Designing a minibinder against a DUF2249 protein

The surface this binder covers combines a helical face, the exposed edge of a strand and the loops beside them. It offers aromatic rings, small alanines, a few charges and backbone groups available for hydrogen bonds. It belongs to a DUF2249 domain-containing protein from Pseudomonadota.

Target sequence, possibly one domain of the full protein: MPHDCSAPMSPGRTYVFDARGVDRRFRHAAIFGALHTLLPGESMRFCNDHDPIPLLNEIDDVFGERVNVVYHRRSVGDVVIDFRLRS

Starting binder, a helical design of 76 residues: MSKKEKKDLIKILLQVFRFGQNNLDKLIKFLEKEKDSVSDSDERRIFRAAVRFVKEAKKSGKKFTEEEFKKFLEKQ

The predicted pose of the binder on its target:
């Protein structure tokens, strides 16, 4: 059965970014481009097939505590993370 | 550029367009940066078209759908 990006709703608007099957050449730039458009209280629901440790480190470097990270699913082939902009 | 490569690029741009609809200035900034950074002429053409589309949406105040954006890019 195909995975979906569903998870419980968070406060504020949540926008899905599905990174699975997207050309790696543009994934990084698109993720950060989308993150920079968020308003306080909004979230990106990031869907991926693996645990994106390098991306998480970079998000922490750029945003620090301004972005709250919550895993909804963290298993092989099924990773769903909310990046919520606090400020 | 291959048909698959174009489809994949448009898919990425649609996802960013969805986010950027509440902040067109930031969306334009992203698209301009990527347009200037890509070396492939076909890819640059697509980013340039995306910039034009979003700038027109901002200037006119007209709300465009994701499907309108997608079809516009597919013609480029």
């Amino acid at each position: 059965m195909p995975h979906d990006c569903s998870a419980p709703m968070s406060p504020g608007r949540t926008y899905v970014f599905d990174a699975r099957g997207v050309d790696r050449r543009f994934r990084h730039a698109a993720i950060f481009g989308a993150l920079h458009t968020l308003l306080p209280g909004e979230s990106m629901r990031f869907c991926n097939d693996h645990d994106p440790i390098p991306l998480l480190n970079e998000i922490d470097d750029v945003f620090g505590e301004r972005v709250n990270v919550v895993y909804h699913r963290r298993s092989v082939g099924d990773v769903v993370i909310d990046f919520r902009l606090r400020s | 550029m291959s048909k698959k490569e174009k489809k994949d690029l448009i898919k990425i741009l649609l996802q960013v367009f969805r986010f950027g609809q509440n902040n067109l200035d930031k969306l334009i900034k992203f698209l301009e940066k990527e347009k200037d950074s890509v070396s492939d002429s076909d890819e640059r053409r697509i980013f340039r078209a995306a910039v034009r589309f979003v700038k027109e949406a901002k200037k006119s105040g007209k709300k465009f759908t994701e499907e309108e954006f997608k079809k516009f890019l597919e013609k480029q």

Nothing here comes from an assay; all structures and effects on binding are computed predictions. Each mutant is made from the best binder so far, the incumbent, and compared with it.

Binder Asn23, in a loop, rests against target Thr37. How does changing Asn23 to Leu affect recognition of the target?

Result: Predicted recognition suffers, and the starting design stays. The mutant cannot be placed reliably on the target, so contacts offer no explanation.

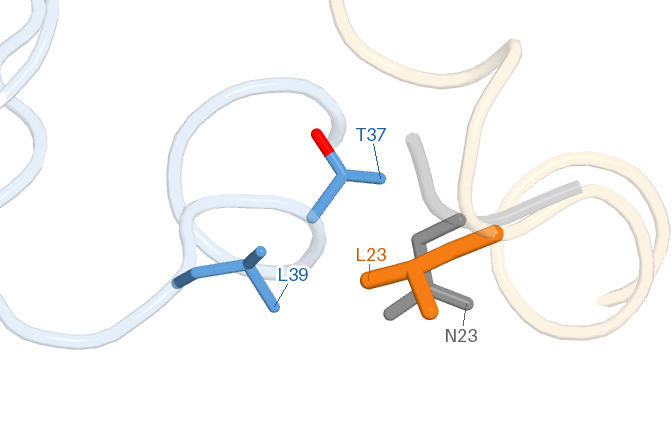
Asn23 to Leu near target Thr37 and Leu39, with the old side chain gray, the new one orange and target residues blue. These views use one predicted model apiece and draw its polar contacts as dashes; the description keeps to bonds found in a majority of the models.

Phe47, in the binder's third helix, lies against target Phe26. Is binding up, down or flat after Phe47 to Tyr?

Result: Up, by prediction, and Tyr47 is carried forward. The tyrosine has no stable target contact, but binder Glu5 gains a salt bridge to target Arg25 and contact with Phe26, while binder Asp8 meets target Val22. Binder Ile12, Asn22 and Asn23 lose contacts. The benefit may be indirect, through the seating of the first helix.

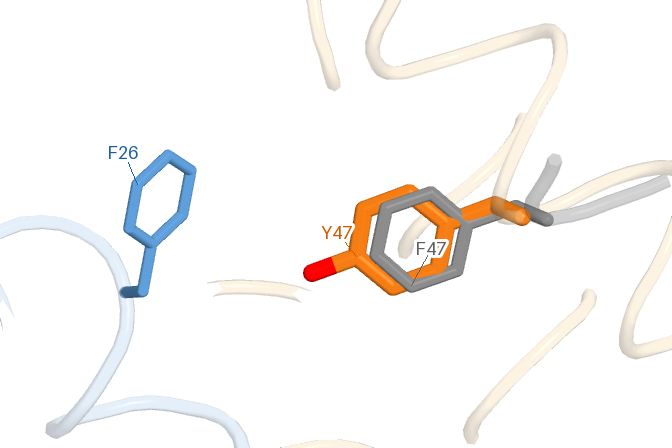
Phe47 to Tyr, with target Phe26.

Binder Arg18 hydrogen-bonds to the backbone of target Val16; binder Lys26 does so with target His36 and also touches Thr37. Could Arg18 to Lys plus Lys26 to Arg weaken the interaction?

Result: Yes, it is predicted to weaken, and neither mutation is kept. Both residues retain their charge and partners, which leaves the decline unexplained.

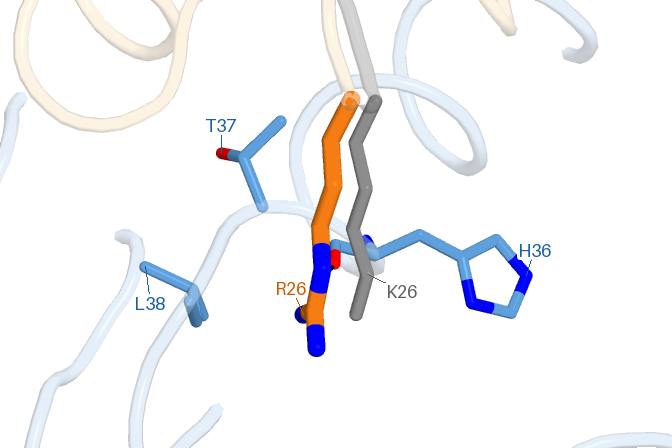
Lys26 to Arg, with target His36, Thr37 and Leu38.

Binder Lys11, in the first helix, forms a salt bridge with target Asp18, touches Val22 and hydrogen-bonds to the Arg20 backbone. Can I make Lys11 to Leu without losing binding?

Result: No, predicted binding drops, so Lys11 stays. Leucine holds no lasting contact, probably because it lacks the charged tip that suits this polar spot.

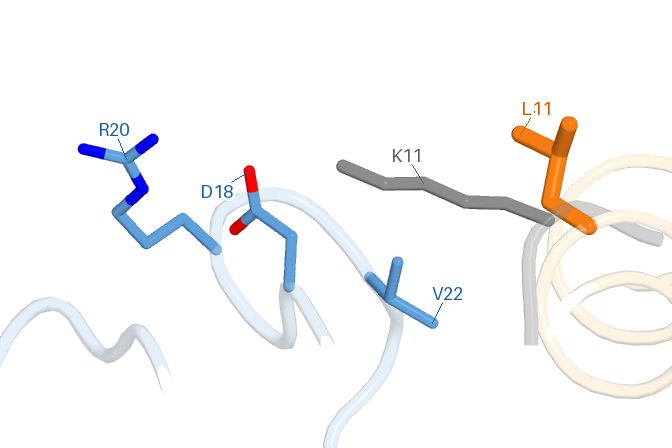
Lys11 to Leu, with target Asp18, Arg20 and Val22.

Phe19, late in the binder's first helix, sits among target Tyr15, Val16, Phe17, Ala34, Leu38 and Met44, its backbone hydrogen-bonded to Thr37. What does Phe19 to Ile do to recognition?

Result: Modelled recognition improves, and this mutant becomes the incumbent. Isoleucine still meets target Tyr15, Phe17, Ala34 and Met44. Binder Asn23 now touches target Thr37 and hydrogen-bonds to its backbone, while binder Lys26 loses its bond to target His36. A smaller hydrophobic group may let the neighbouring loop settle closer.

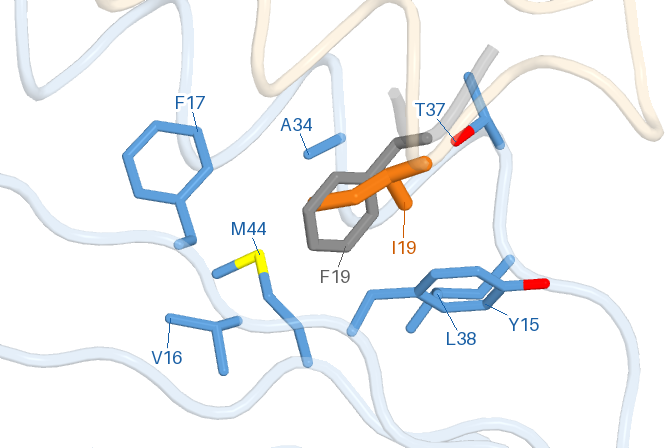
Phe19 to Ile, with target residues including Tyr15, Phe17, Ala34 and Met44.

Binder Gln15 touches target Phe17 and Asp18 and hydrogen-bonds to the latter's backbone. Binder Glu43, in the third helix, forms a salt bridge with target Arg25 and touches Phe26. Up, down or flat after Gln15 to Thr with Glu43 to Trp?

Result: Predicted binding is far down, and the incumbent stands. No dependable bound structure emerges. Threonine may be too short for the backbone bond, and tryptophan cannot form a salt bridge, but their effects cannot be separated.

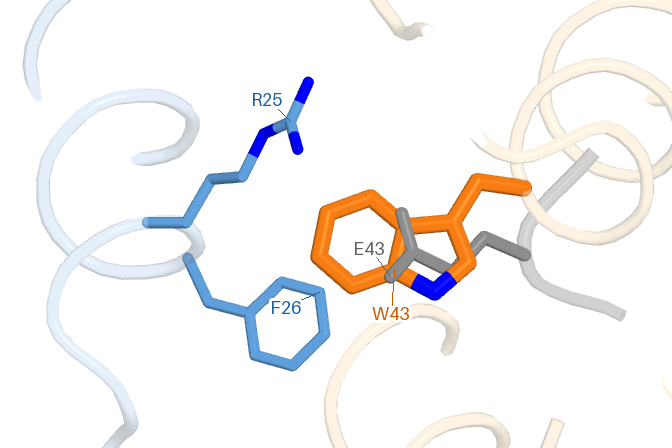
Glu43 to Trp, with target Arg25 and Phe26.

Leu27, in the binder's second helix, only grazes target Thr37. Could Leu27 to Lys weaken the interaction?

Result: Yes, weaker binding is expected, so Leu27 remains. Lysine grazes the same threonine, and binder Lys11 gains contact with target Asp18. Neither accounts for the loss.

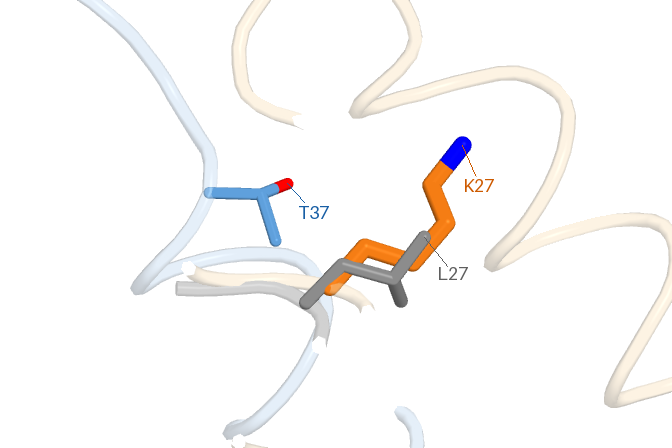
Leu27 to Lys, with target Thr37.

Glu5, early in the binder's first helix, pairs with target Arg25 and touches Phe26, close to the like charge of Asp23. Can I order Glu5 to Asp without worrying about binding?

Result: No, computed binding falls, and Glu5 stays. Aspartate has the same partners, so the cause is unclear; its shorter reach may fit them less comfortably.

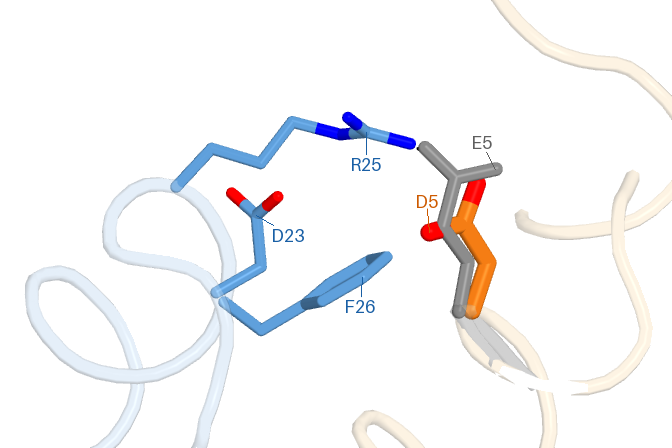
Glu5 to Asp, with target Asp23, Arg25 and Phe26.

In the binder's first helix, Leu14 has no persistent target contact, while Arg18 bonds to the backbone of target Val16. How does recognition respond to Leu14 to Val with Arg18 to His?

Result: Recognition is predicted to improve, and both mutations join the incumbent. Val14 also lacks a regular partner, His18 trades the backbone bond for contact with target Tyr15, and binder Asn23 reaches target Leu39. Packing ring against ring may help, though neither mutation is tested alone.

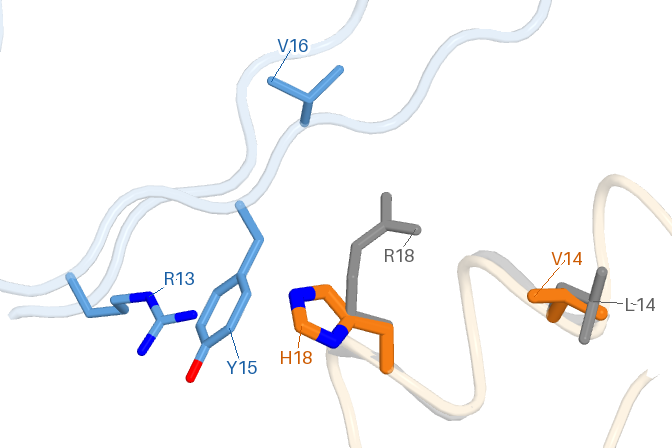
Arg18 to His and Leu14 to Val, with target Arg13, Tyr15 and Val16.

Binder Asp8, in the first helix, lies against target Val22, Asp23 and Phe26, bonding to the Asp23 backbone despite their shared charge. Does binding go up, go down or stay flat after Asp8 to Asn?

Result: Down in the model, so Asp8 stays. Asparagine keeps only target Phe26. Binder Lys4 loses its bond to target Gly21, and binder Glu5 leaves target Phe26. These losses seem to outweigh any relief from repulsion.

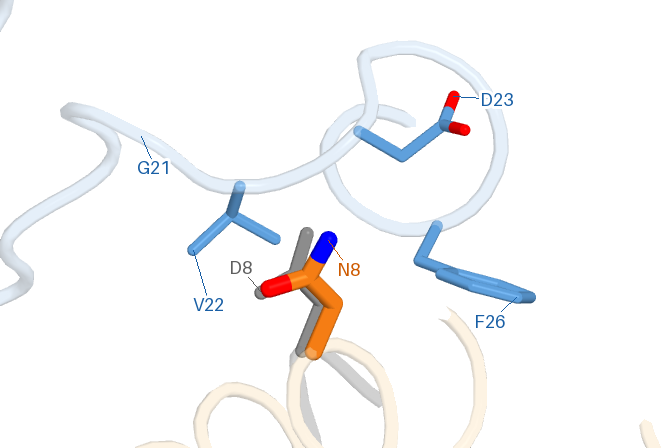
Asp8 to Asn, with target Gly21, Val22, Asp23 and Phe26.

Midway along the first helix, binder Ile12 nestles among target Phe17, Val22 and Ala30, while binder Gln15 holds target Phe17 and Asp18. Could Ile12 to Phe with Gln15 to Asp weaken the interaction?

Result: Yes, the predicted loss is large, and both are discarded. The binder shifts: Phe12 meets target Phe26, Ala29 and Ala30, and binder Asp15 merely brushes target Val22. New polar contacts form elsewhere, but the bonds to the target's Asp18 and Gly21 backbones disappear, as does binder Glu5's salt bridge. Extra bulk, a short acid near target Asp18, or both could be responsible.

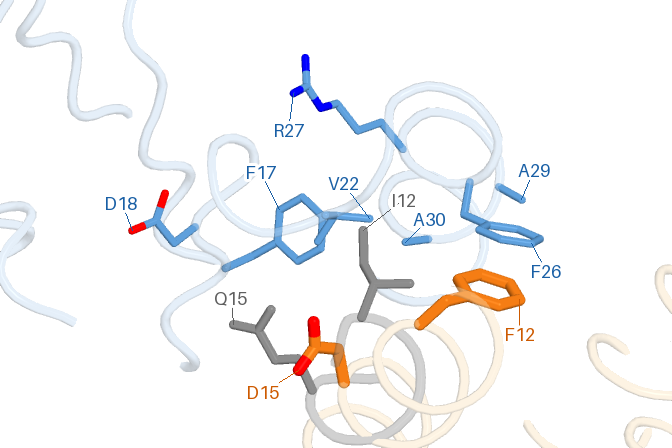
Ile12 to Phe and Gln15 to Asp, with target residues including Phe17, Asp18, Val22, Phe26 and Ala30.

In the first helix, binder Lys4 hydrogen-bonds to the backbone of target Gly21, and binder Leu9 touches target Phe26. Can I combine Lys4 to Asp and Leu9 to Phe without losing binding?

Result: No, binding is expected to drop, and the incumbent stays. Phe9 still touches target Phe26, but binder Asp4 finds no stable partner and binder Asp8 parts from target Asp23. A looser hold on that loop is plausible, though either mutation could contribute.

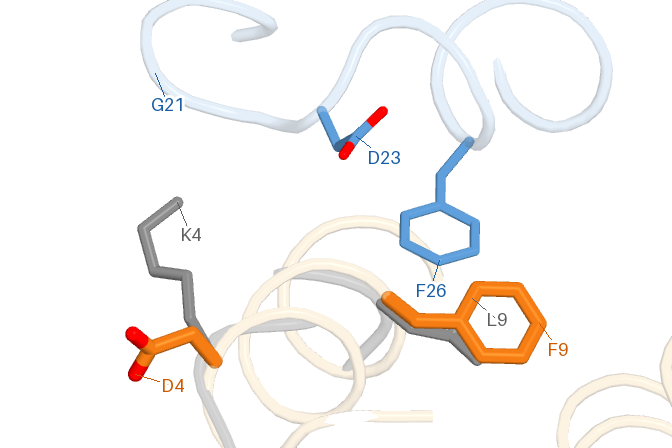
Leu9 to Phe and Lys4 to Asp, with target Gly21, Asp23 and Phe26.

Glu34, in the binder's second helix, leans on target Ala29. What effect does Glu34 to Arg have on recognition?

Result: Predicted recognition looks essentially the same, so Glu34 is retained. Arginine touches the same alanine, suggesting that the sign of the charge matters little here.

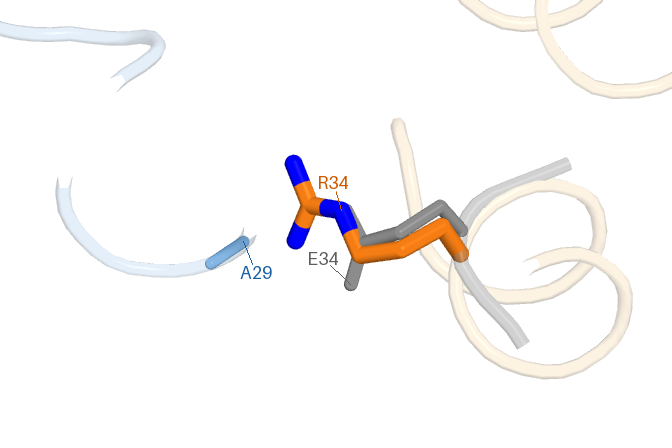
Glu34 to Arg, with target Ala29.

Binder Asp8 touches target Val22, Asp23 and Phe26 and bonds to the Asp23 backbone. Up, down or flat after Asp8 to Trp?

Result: Computed binding is down, and the mutation is dropped. Tryptophan keeps those neighbours but bonds to the backbone of target Gly21, which binder Lys4 releases. Binder Ile12 gains target Arg27. As with asparagine, disturbing the original bonds to this loop may be the cost.

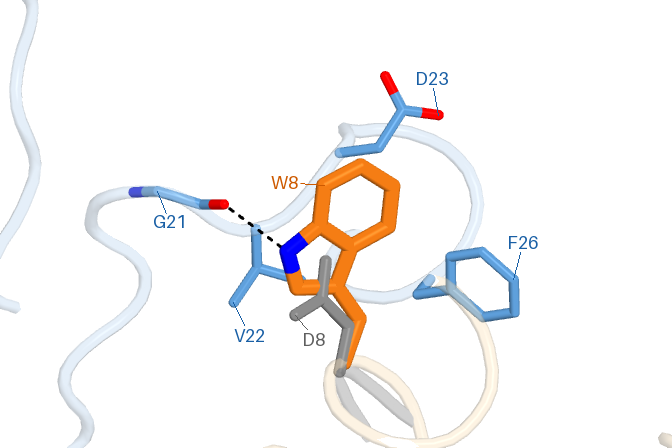
Asp8 to Trp, with target Gly21, Val22, Asp23 and Phe26.

Binder Glu5 has its salt bridge to target Arg25, touches Phe26 and sits near Asp23. Could Glu5 to Tyr weaken the interaction?

Result: Unlikely; it is predicted to stay similar, and the incumbent remains. Tyrosine lies against all of these residues, while binder Asp8 loses packing with target Asp23. Added packing and less repulsion may offset the lost salt bridge. Given aspartate's poorer showing, reach may matter more than charge.

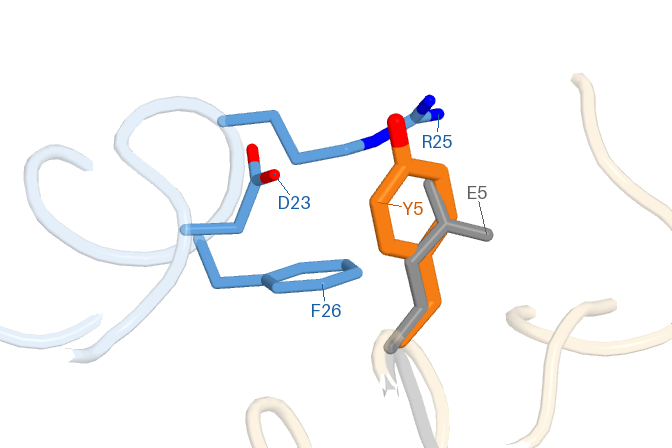
Glu5 to Tyr, with target Asp23, Arg25 and Phe26.

Binder Lys4 bonds to target Gly21, and binder Leu9 rests on target Phe26. Can I order Lys4 to Thr with Leu9 to Ile and keep binding?

Result: No, predicted binding drops sharply, and neither is adopted. Ile9 keeps target Phe26, but binder Thr4 loses hold of the target. Binder Asp8 and Val16 lose packing with target Asp23 and Ala34, respectively. Losing lysine is again a suspect, though not an isolated one.

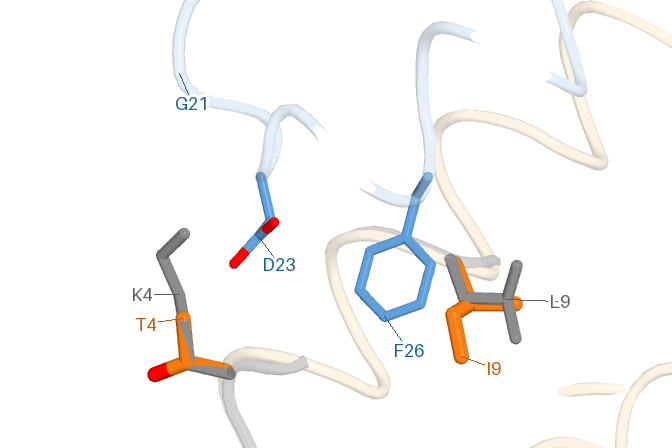
Leu9 to Ile and Lys4 to Thr, with target Gly21, Asp23 and Phe26.

Lys26, in the binder's second helix, lies against target Thr37. How well is the target recognised after Lys26 to Leu?

Result: Modelled recognition suffers greatly, so Lys26 stays. Leucine still touches Thr37, and binder Asn22 gains a hydrogen bond to target Tyr15. However, binder Asn23 loses its bond to target Thr37 and its contact with Leu39, and binder Asp8 loses packing with target Asp23. Since arginine also fares worse, lysine's particular shape may help position the nearby binder loop.

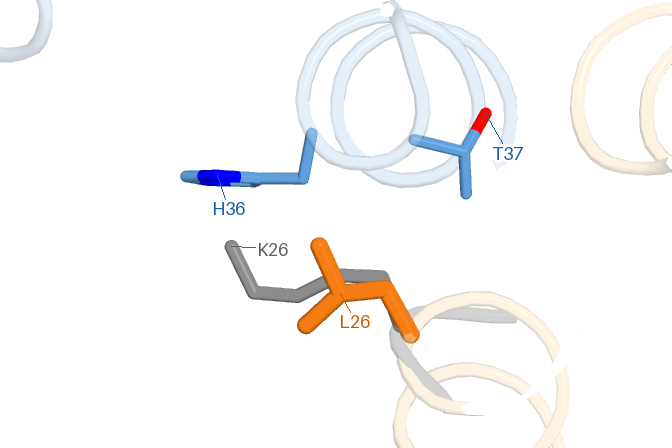
Lys26 to Leu, with target His36 and Thr37.

The best design overall carries Leu14 to Val, Arg18 to His, Phe19 to Ile and Phe47 to Tyr. It is predicted to bind far better than the start, with a confidently modelled interface.

Its sequence: MSKKEKKDLIKILVQVFHIGQNNLDKLIKFLEKEKDSVSDSDERRIYRAAVRFVKEAKKSGKKFTEEEFKKFLEKQ

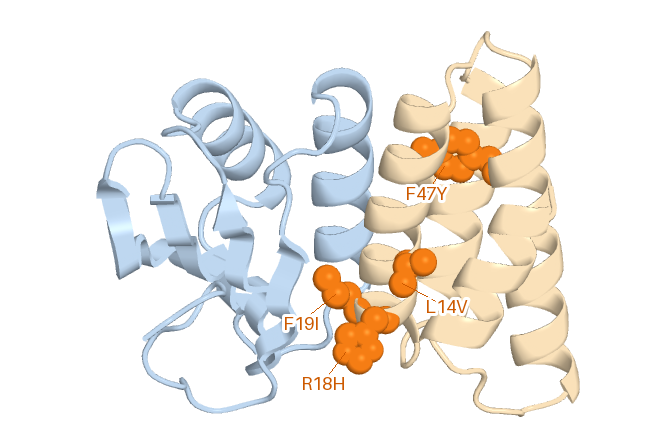
The final complex, with the target pale blue, the binder pale orange and side chains that differ from the start as orange spheres.

What does this target want from a binder? The predictions favor a first helix that lays aliphatic side chains, Ile12, Val16 and Ile19, across the hydrophobic patch around target Phe17, Ala30 and Ala34, with isoleucine preferred to phenylalanine at position 19. Alongside them, the binder's polar Lys4, Asp8 and Gln15 hydrogen-bond to the target backbone at Gly21, Asp23 and Asp18, respectively. Of these, only Asp8 is varied alone.

Around target Arg25 and Phe26, the favored design places Leu9, Glu43 and a long side chain at position 5, where glutamate and tyrosine do about equally well. At target Thr37 it keeps Asn23 and Lys26. Binder Tyr47 appears to help indirectly, and His18 is favored together with Val14, while position 34 tolerates a charge reversal.

The predictions argue against leucine at binder positions 11, 23 and 26, lysine at 27, aspartate at 5, and asparagine or tryptophan at 8. They also disfavor every tested pair of mutations that shortens Lys4 or Gln15.